The target is an IclR-type helix-turn-helix domain protein from Sphingomonadaceae.

Target sequence: MTGPVRSVSQAFAILRLLASEGALTLTQVCRDTGLSPSSALNLLRTLVGEGALERAGDARRYRLTPAWQGADLLSGARMAQRIAQAQPLLTRFAQGHDTACGLWQQIGSDRLTLVALGESEATTRIHMAIGQRQPVGAGSVGRAVIATEAPDPDELHRRFGALRWRRPLAFAAWAEQVARTRQTGFGIDDGYAHPGVVSIGLVVPGTRSPRLCLSASVFAGSRSEREIEALGEALLALTTESAFHES

Starting minibinder sequence: GILHLNPDYLWDWTDEEYEQPIKNAEKRIKELKDSGDDSEDTKETIRDLQWHKEDLKEDSEKMKKFRAQ

A model of the two together, with the target as the first chain:
């Protein structure tokens, strides 16, 4: 049979975006979903016609109608509960492995946001700001998302062309890293996006709406290749915890 | 010490990446105005695209200032 119906997936992406972010302009929706203005307007107008969205008082922004604002599936309160339940697991992992352990949520088609961080107690450690974003395709979790999406070669080139790197990375090398992520179950960024840091990342299996990802980051040179692989396997094992799978 | 990962360099649209959506919006606005369609839906679309173009220009200028620091 065929894959998902794109317009349906895109409509739900808009709904989740607005549930998460509140009222947004067309520009913000396009930026956060990757939709063209024409496609976004068609979807937004359809959703307004269905009673899911309304124009905000300034007419420029769209928001969920009151009838849809309380839907638990779209609600930020459900995500806050999942984050609160995940936090001790992230902290325990970070302390047990002396790593920075991140929980990321995919926003739209091309962005990931950090929603929780477990930190080690080491005096010298890595920190990331809750709410920071990075593009899908960059970093370790970004490679894992691309590996899961398995785009065709033209889309793979397009996704790579949108990325920026602190250390030069050619398309062929990046594509090989994505392919290796499919084989191992986790992606690695070895200083390309984040100089001085080796990051390991993966998609929590079975999550899609929203997609959740875990990362573990260590200082470059602090771990052997075998230790990095072991850390990746430990991170995969963490994904079995119920906190990452609640509906 | 604490190493703070800085996401700014992963986010940036280039100036070219801002220019194309602006050009696309301008082209679409012109097409709609030239179509002769006076419907309220078309007028609303033109207004939304004009706002979109303005937002992109403002965002592009903000990023130029950020990169110049």
């Amino acid at each position: 049979m065929t894959g998902p119906v794109r317009s349906v997936s895109q409509a739900f992406a808009i709904l989740r975006l607005l549930a998460s972010e509140g009222a947004l302009t067309l520009t913000q929706v396009c930026r956060d979903t990757g939709l063209s203005p024409s496609s976004a307007l068609n979807l937004l107008r359809t959703l307004v016609g269905e009673g899911a969205l309304e124009r905000a008082g300034d007419a420029r922004r769209y928001r969920l109608t009151p009838a849809w604002q309380g839907a638990d599936l779209l609600s930020g309160a459900r995500m806050a509960q999942r984050i609160a339940q995940a936090q001790p697991l992230l902290t325990r992992f970070a302390q047990g492995h002396d790593t920075a352990c991140g929980l990321w949520q995919q926003i739209g088609s091309d962005r990931l946001t950090l929603v929780a961080l477990g930190e080690s107690e080491a005096t010298t450690r890595i920190h990331m700001a809750i709410g920071q974003r990075q593009p899908v395709g960059a970093g370790s979790v970004g490679r894992a998302v691309i590996a899961t999406e398995a785009p065709d070669p033209d889309e793979l080139h397009r996704r790579f062309g949108a990325l920026r790197w602190r250390r030069p990375l050619a398309f062929a090398a990046w594509a090989e890293q994505v392919a290796r992520t499919r084989q191992t179950g986790f992606g690695i960024d070895d200083g390309y996006a984040h100089p001085g840091v080796v990051s390991i990342g993966l998609v929590v299996p079975g999550t899609r709406s929203p997609r959740l990802c875990l990362s573990a980051s260590v200082f470059a040179g602090s771990r052997s290749e075998r230790e990095i692989e072991a850390l990746g396997e430990a991170l995969l094992a963490l994904t079995t915890e119920s906190a990452f799978h609640e509906s | 010490g604490i190493l703070h990962l800085n996401p700014d360099y992963l986010w940036d649209w280039t100036d070219e990446e801002y220019e194309q959506p602006i050009k696309n919006a301008e082209k679409r606005i012109k097409e709609l105005k030239d179509s002769g369609d006076d419907s309220e839906d078309t007028k609303e679309t033109i207004r939304d695209l004009q706002w979109h173009k303005e937002d992109l220009k403002e965002d592009s200028e903000k990023m130029k200032k950020f990169r110049a620091q």

The site is rich in arginine. It spans a helical face of the target, including T27, R31, P37, L41 and R45, with R55 and R60 nearby, and extends to R111, R164 and the stretch from T124 to P135. The binder starts with its second helix against the helical face and its long N-terminal loop over the rest.

All structures and binding effects here are predictions, and nothing has been measured. Each step mutates the incumbent, the best design so far, and is judged against it.

Step 1. Binder D12 grazes target R164, while binder D55 rests against T27, hydrogen-bonds to it and forms a salt bridge with R60. What do D12Q and D55W do together?

Prediction: The pair is expected to reduce affinity, and the starting design stays. The variant cannot be placed reliably on the target. Removing acids from an arginine-rich site is a plausible cost, as is the bulk of tryptophan, but the two mutations cannot be separated.

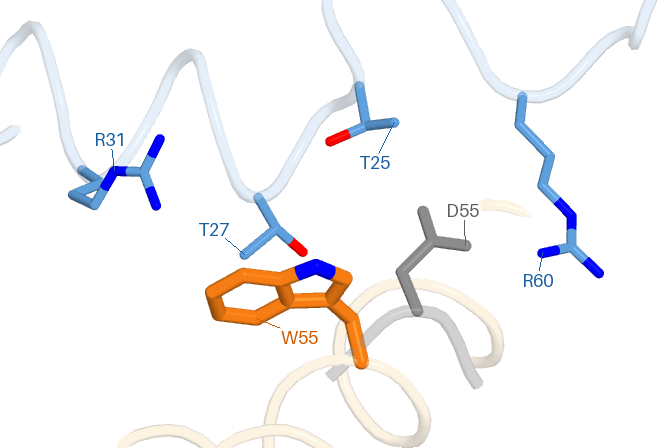
D55W is shown near target T25, T27, R31 and R60, with the old side chain gray, the new one orange and target residues blue. Dashes in these pictures mark polar contacts in a single prediction; the discussion ignores those that don't recur across predictions.

Step 2. Binder W11 lies against target R111, and binder W51 against A59 and R60. How does W11F with W51N fare?

Prediction: Computed binding goes down, with no trustworthy bound arrangement, and both are dropped. Tryptophan offers a broad face to arginine side chains, so shrinking either residue may give up useful surface.

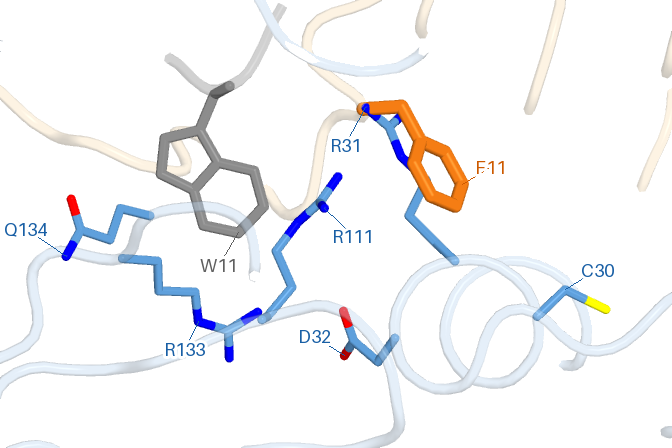
W11F, laid onto the earlier design's pose, is shown with target R31, R111, R133 and Q134.

Step 3. What happens when W11N alone replaces the binder's ring beside target R111?

Prediction: Predicted affinity holds about level, and the incumbent is unchanged. N11 hydrogen-bonds to R111, which may compensate for the lost packing. In this design, position 11 does not seem to need an aromatic ring.

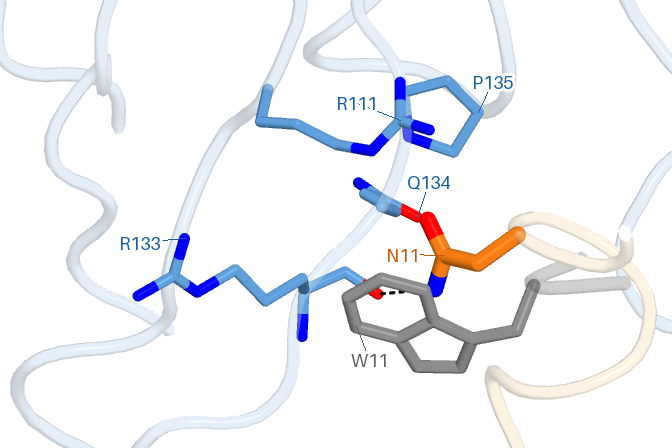
W11N is shown with target R111, R133, Q134 and P135.

Step 4. Binder H4 leans on target H127, and binder T45 hydrogen-bonds to R45. What follows from H4L and T45H?

Prediction: They are predicted to impair binding and are discarded. No dependable complex emerges. Histidine may fit poorly where the small threonine meets the arginine, though H4L could equally be responsible.

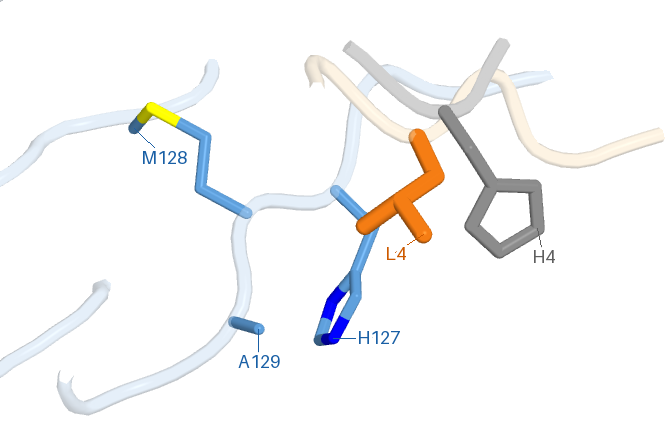
H4L is shown with target H127, M128 and A129.

Step 5. T45E changes the binder's hydrogen-bond partner for target R45, and W51N replaces the ring against A59 and R60. What is their joint effect?

Prediction: Predicted affinity falls, the binding geometry is uncertain, and neither is kept. An acid near R45 looks complementary, but does not rescue this variant. Both variants with W51N lose ground, which casts suspicion on it without isolating it.

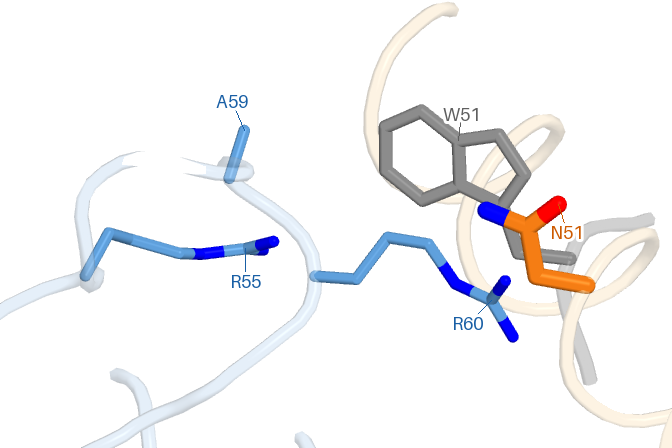
W51N is shown with target R55, A59 and R60.

Step 6. Binder L5 nestles among target I126, M128, H194 and V197, its backbone paired with H127. Binder D55 engages T27 and R60. How do L5M and D55S compare with the incumbent?

Prediction: This combination is predicted to diminish binding and is set aside. Again there is no reliable placement. Methionine remains hydrophobic, whereas serine gives up both charge and reach, so D55S is a reasonable but unproven suspect.

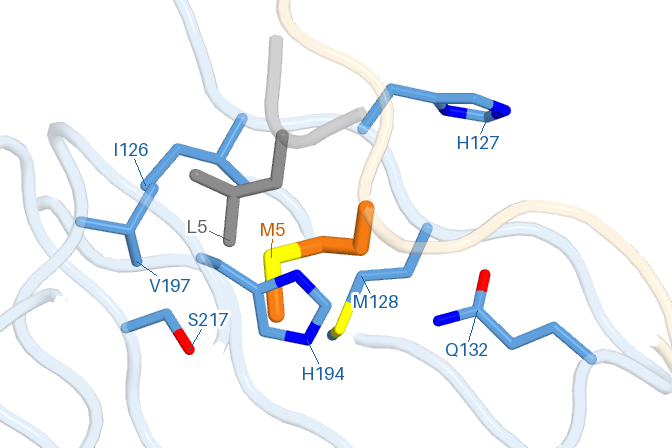
L5M is shown with target I126, H127, M128, H194 and V197.

Step 7. Binder W13 lies along target R31. Binder H52 sits among L26, T27, C30 and P37 and hydrogen-bonds to T27. What comes of W13Q and H52I?

Prediction: Computed binding goes down, leaving no credible bound model, and the starting design remains the incumbent. Isoleucine cannot make histidine's side-chain hydrogen bond, and glutamine covers less of an arginine than tryptophan does. Either loss could matter.

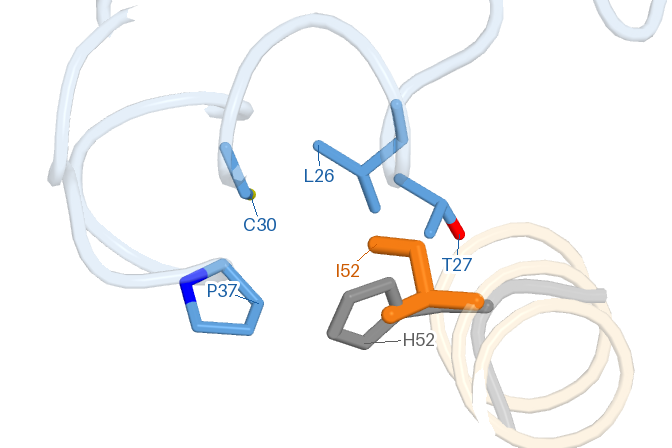
H52I, laid onto the earlier design's pose, is shown with target L26, T27, C30 and P37.

Step 8. Binder L10 touches target P135 and A193, and binder D55 contacts T27 and R60. What do L10N and D55E bring?

Prediction: They are expected to enhance affinity, and both enter the incumbent. N10 only skims R164 and R166. E55 lies against T25 and T27 and hydrogen-bonds to T25, though the R60 salt bridge is absent in this model. Binder W11 also picks up target A138. Glutamate's extra length may suit the threonine pair while preserving the charge, but the credit belongs to both mutations together.

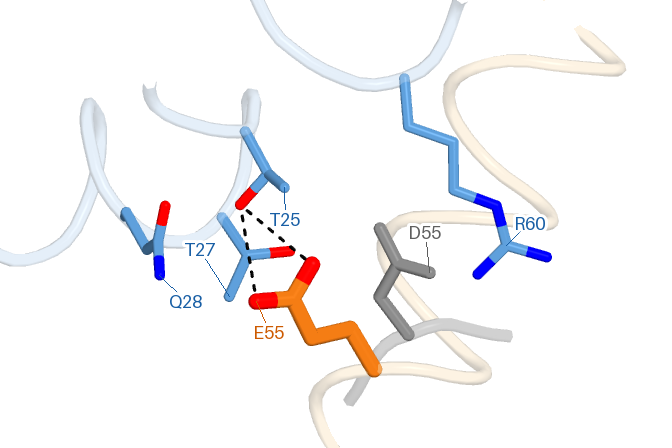
D55E is shown with target T25, T27, Q28 and R60.

Step 9. Binder L5 still sits among target I126, M128, H194 and V197, with backbone hydrogen bonds to H127 and Q132. Binder P21, in the first helix, has no lasting contact with the target. What is the effect of L5D and P21L?

Prediction: Predicted affinity rises, and both are carried forward. The binder repositions: D5 merely brushes R133, binder G1 and I2 let go of target T124 and R125, and L21 stays clear of the target. The contacts do not explain the gain. Replacing proline may steady the helix, and the hydrophobic contacts of L5 appear dispensable in this combination.

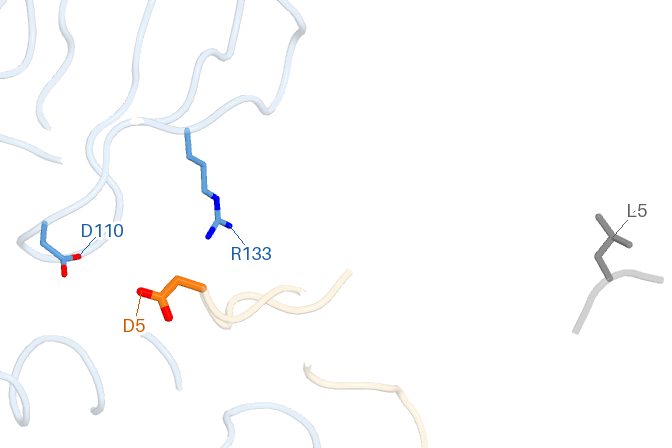
L5D is shown with target D110 and R133, the old binder laid onto the new pose.

Step 10. Binder D15 makes no persistent target contact, and binder L49 rests against target L41. How does D15N with L49F turn out?

Prediction: The pair is predicted to boost binding and becomes the incumbent. F49 reaches P37 as well as L41, while N15 stays off the interface. The binder moves again, and an E55 salt bridge to target R60, present in the preceding model, drops out. Fuller coverage of the nonpolar patch is the likeliest benefit, although L49F is not tested alone.

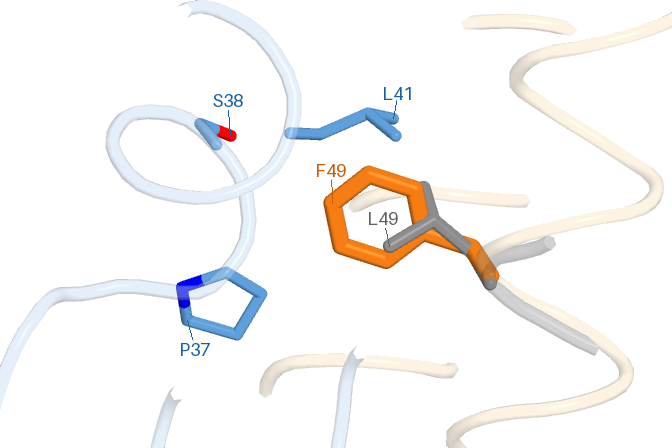
L49F is shown with target P37, S38 and L41, the old binder laid onto the new pose.

Step 11. Binder N24, in the first helix, has no regular partner on the target. What does N24D do?

Prediction: It is predicted to improve binding and is retained. D24 has no partner there either, so direct contacts offer no explanation. The added negative charge might favor this basic site from a distance, or help the binder's own fold.

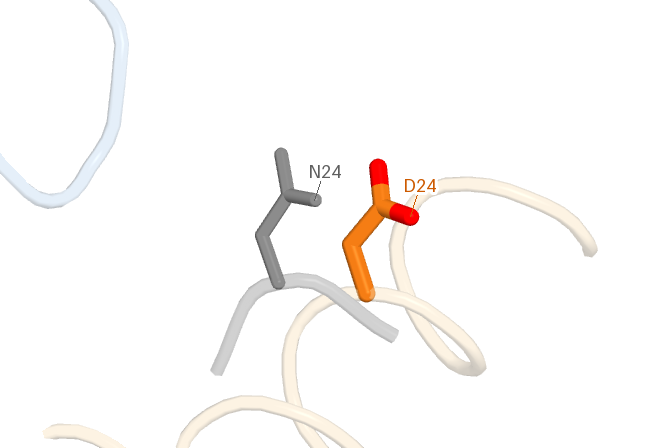
N24D is shown, with no target residue close enough to be drawn.

Step 12. Binder W11 now lies against target R111 and P135, and binder D59 forms a salt bridge with R31. What results from W11N and D59E?

Prediction: Computed binding goes down, so the step 11 design stays. N11 makes only glancing contact with R31. E59 keeps the salt bridge and binder L3 gains target M128 and H194, but binder Y18 loses its hydrogen bond to R31. Lost ring packing or a disturbance around R31 could account for the decline.

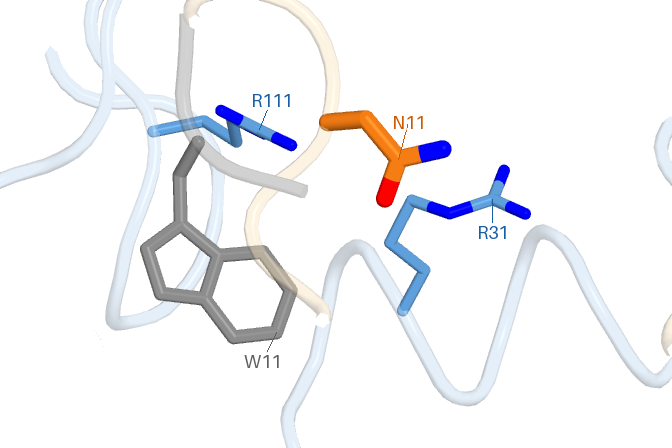
W11N is shown with target R31 and R111, the old binder laid onto the new pose.

Step 13. Binder D12 now makes a salt bridge to target R31 and a backbone hydrogen bond to R164, next to W11 on R111 and P135. How do W11N and D12A fare?

Prediction: They are expected to reduce affinity and are not adopted. Neither new residue holds on to the target, and the hydrogen bonds from binder Y18 to R31 and binder E55 to T27 disappear. Alanine cannot pair with arginine, which probably contributes, though W11N may share the cost.

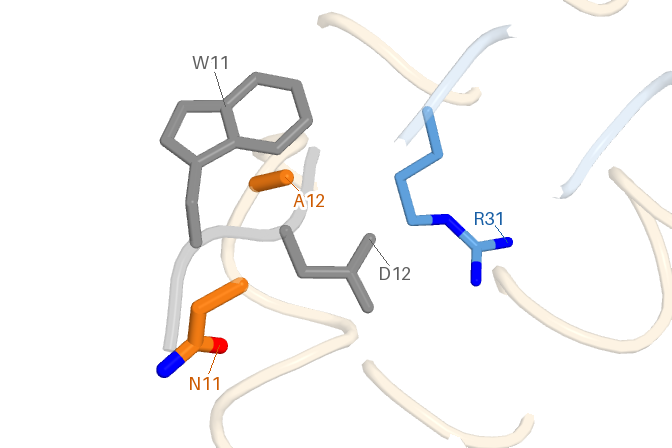
W11N and D12A are shown with target R31, the old binder laid onto the new pose.

Step 14. What if D59E alone lengthens the binder acid that pairs with target R31?

Prediction: Predicted affinity falls, and D59 stays. The salt bridge survives, but the binder shifts, W13 leaves target C30, and Y18 loses its hydrogen bond to R31. Charge alone seems insufficient: the shorter aspartate may hold R31 where its other partners can reach it. D59E could therefore explain the decline in step 12 without W11N.

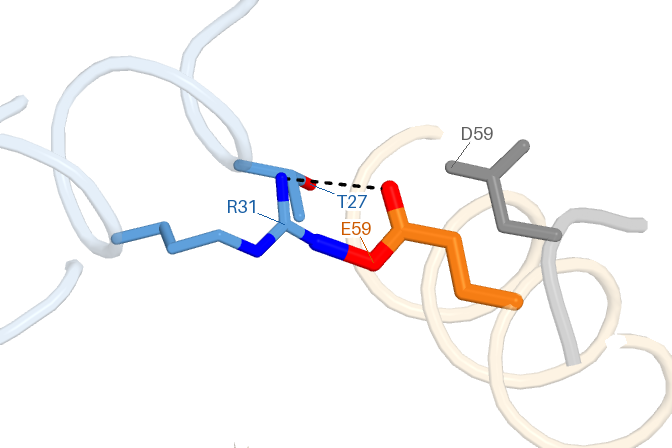
D59E is shown with target T27 and R31.

Step 15. Binder Y9 lightly touches target Q132 and R133, while W11 covers R111 and P135. What do Y9P and W11N do?

Prediction: Computed binding goes down sharply, and both are rejected. The binder settles differently, with P9 away from the target and N11 against R31. Binder D8 gains a salt bridge to R31, but D12 and Y18 lose their bonds to it, and W13 leaves C30. Since W11N alone is neutral in the starting design, proline's restriction of the loop backbone is a likely factor, though W11 may matter more in this pose.

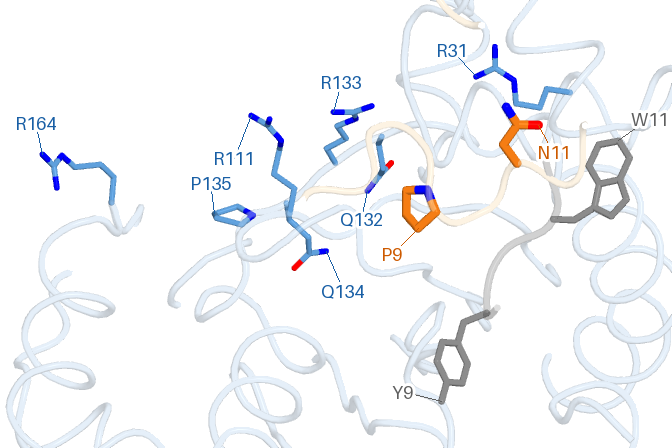
W11N and Y9P are shown with target R31, R111, Q132, R133, P135 and R164.

Step 16. Binder D59 is paired with target R31. What is the effect of D59V?

Prediction: The mutation is predicted to diminish binding and is left out. Valine cannot form the salt bridge and keeps no hold on the target, and the bond from binder Y18 to R31 goes too. Together with D59E, this suggests that both charge and length matter here.

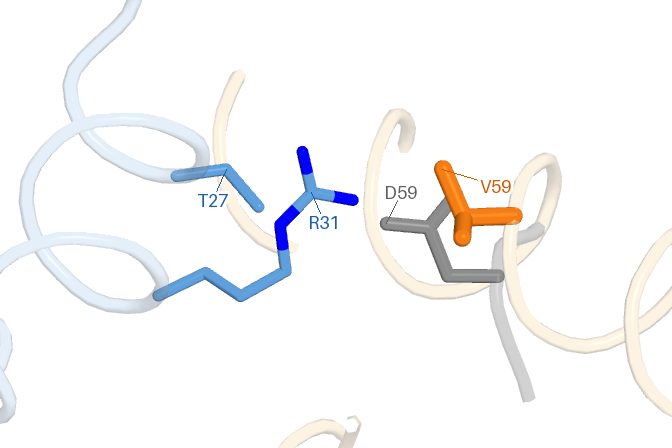
D59V is shown with target T27 and R31.

Step 17. Binder L3 has no consistent target contact in the incumbent. What does L3T change?

Prediction: Computed binding is essentially unchanged, and the incumbent stands. T3 just reaches target H127, consistent with this end of the loop now contributing little.

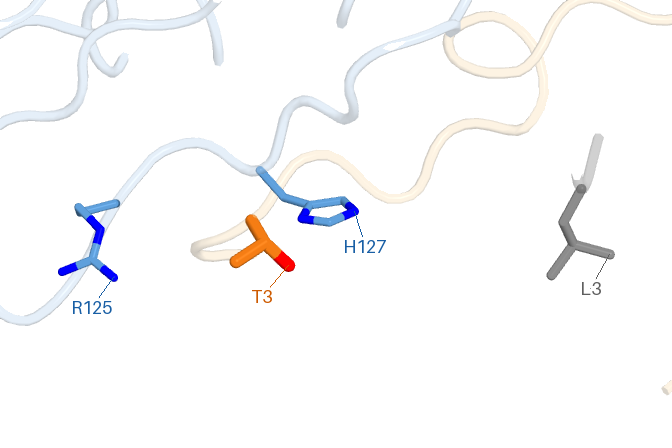
L3T is shown with target R125 and H127, the old binder laid onto the new pose.

The best design overall is the one from step 11, carrying L5D, L10N, D15N, P21L, N24D, L49F and D55E. Its predicted binding is far better than that of the starting design, and its interface is modelled with confidence.

Final sequence: GILHDNPDYNWDWTNEEYEQLIKDAEKRIKELKDSGDDSEDTKETIRDFQWHKEELKEDSEKMKKFRAQ

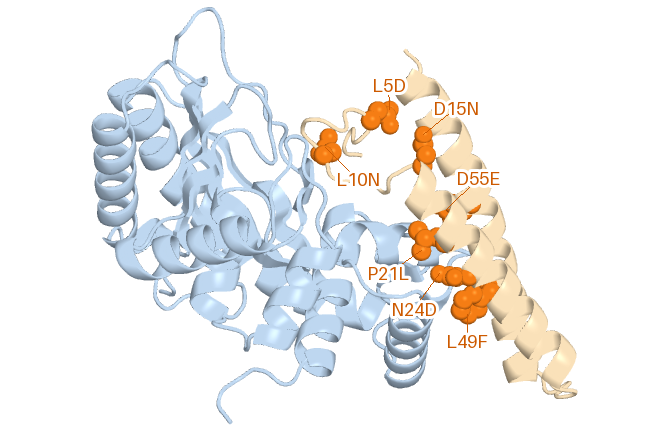
The final complex is shown with the target pale blue, the binder pale orange and the side chains that differ from the start as orange spheres.

The predictions favor a binder that surrounds target R31 with well-placed partners: aspartates at binder positions 12 and 59, a hydrogen bond from Y18, and the ring of W13 alongside. Position 59 has the clearest evidence, since both a longer acid and a nonpolar residue lower predicted affinity.

On the second helix, the favored design puts an aromatic F49 over target P37 and L41, W51 against A59 and R60, and a hydrogen-bonding H52 at T27. Binder E55 reaches T25 and T27 and, in the final model, R60. Polar and acidic groups meet the other arginines: binder T45 at R45, D48 at R45 and R55, and E17 at R164. Binder W11 covers R111 and P135. Most of these choices rest on paired mutations or modelled contacts alone, so their individual worth is less certain.

Away from the interface, the predictions favor an acid at binder position 24 and possibly a non-proline residue at 21, while the original grip of the N-terminus appears expendable. They argue against stripping acids or rings from the main contact face, against proline at loop position 9 combined with loss of W11, and against even conservative changes that disturb the partners of target R31.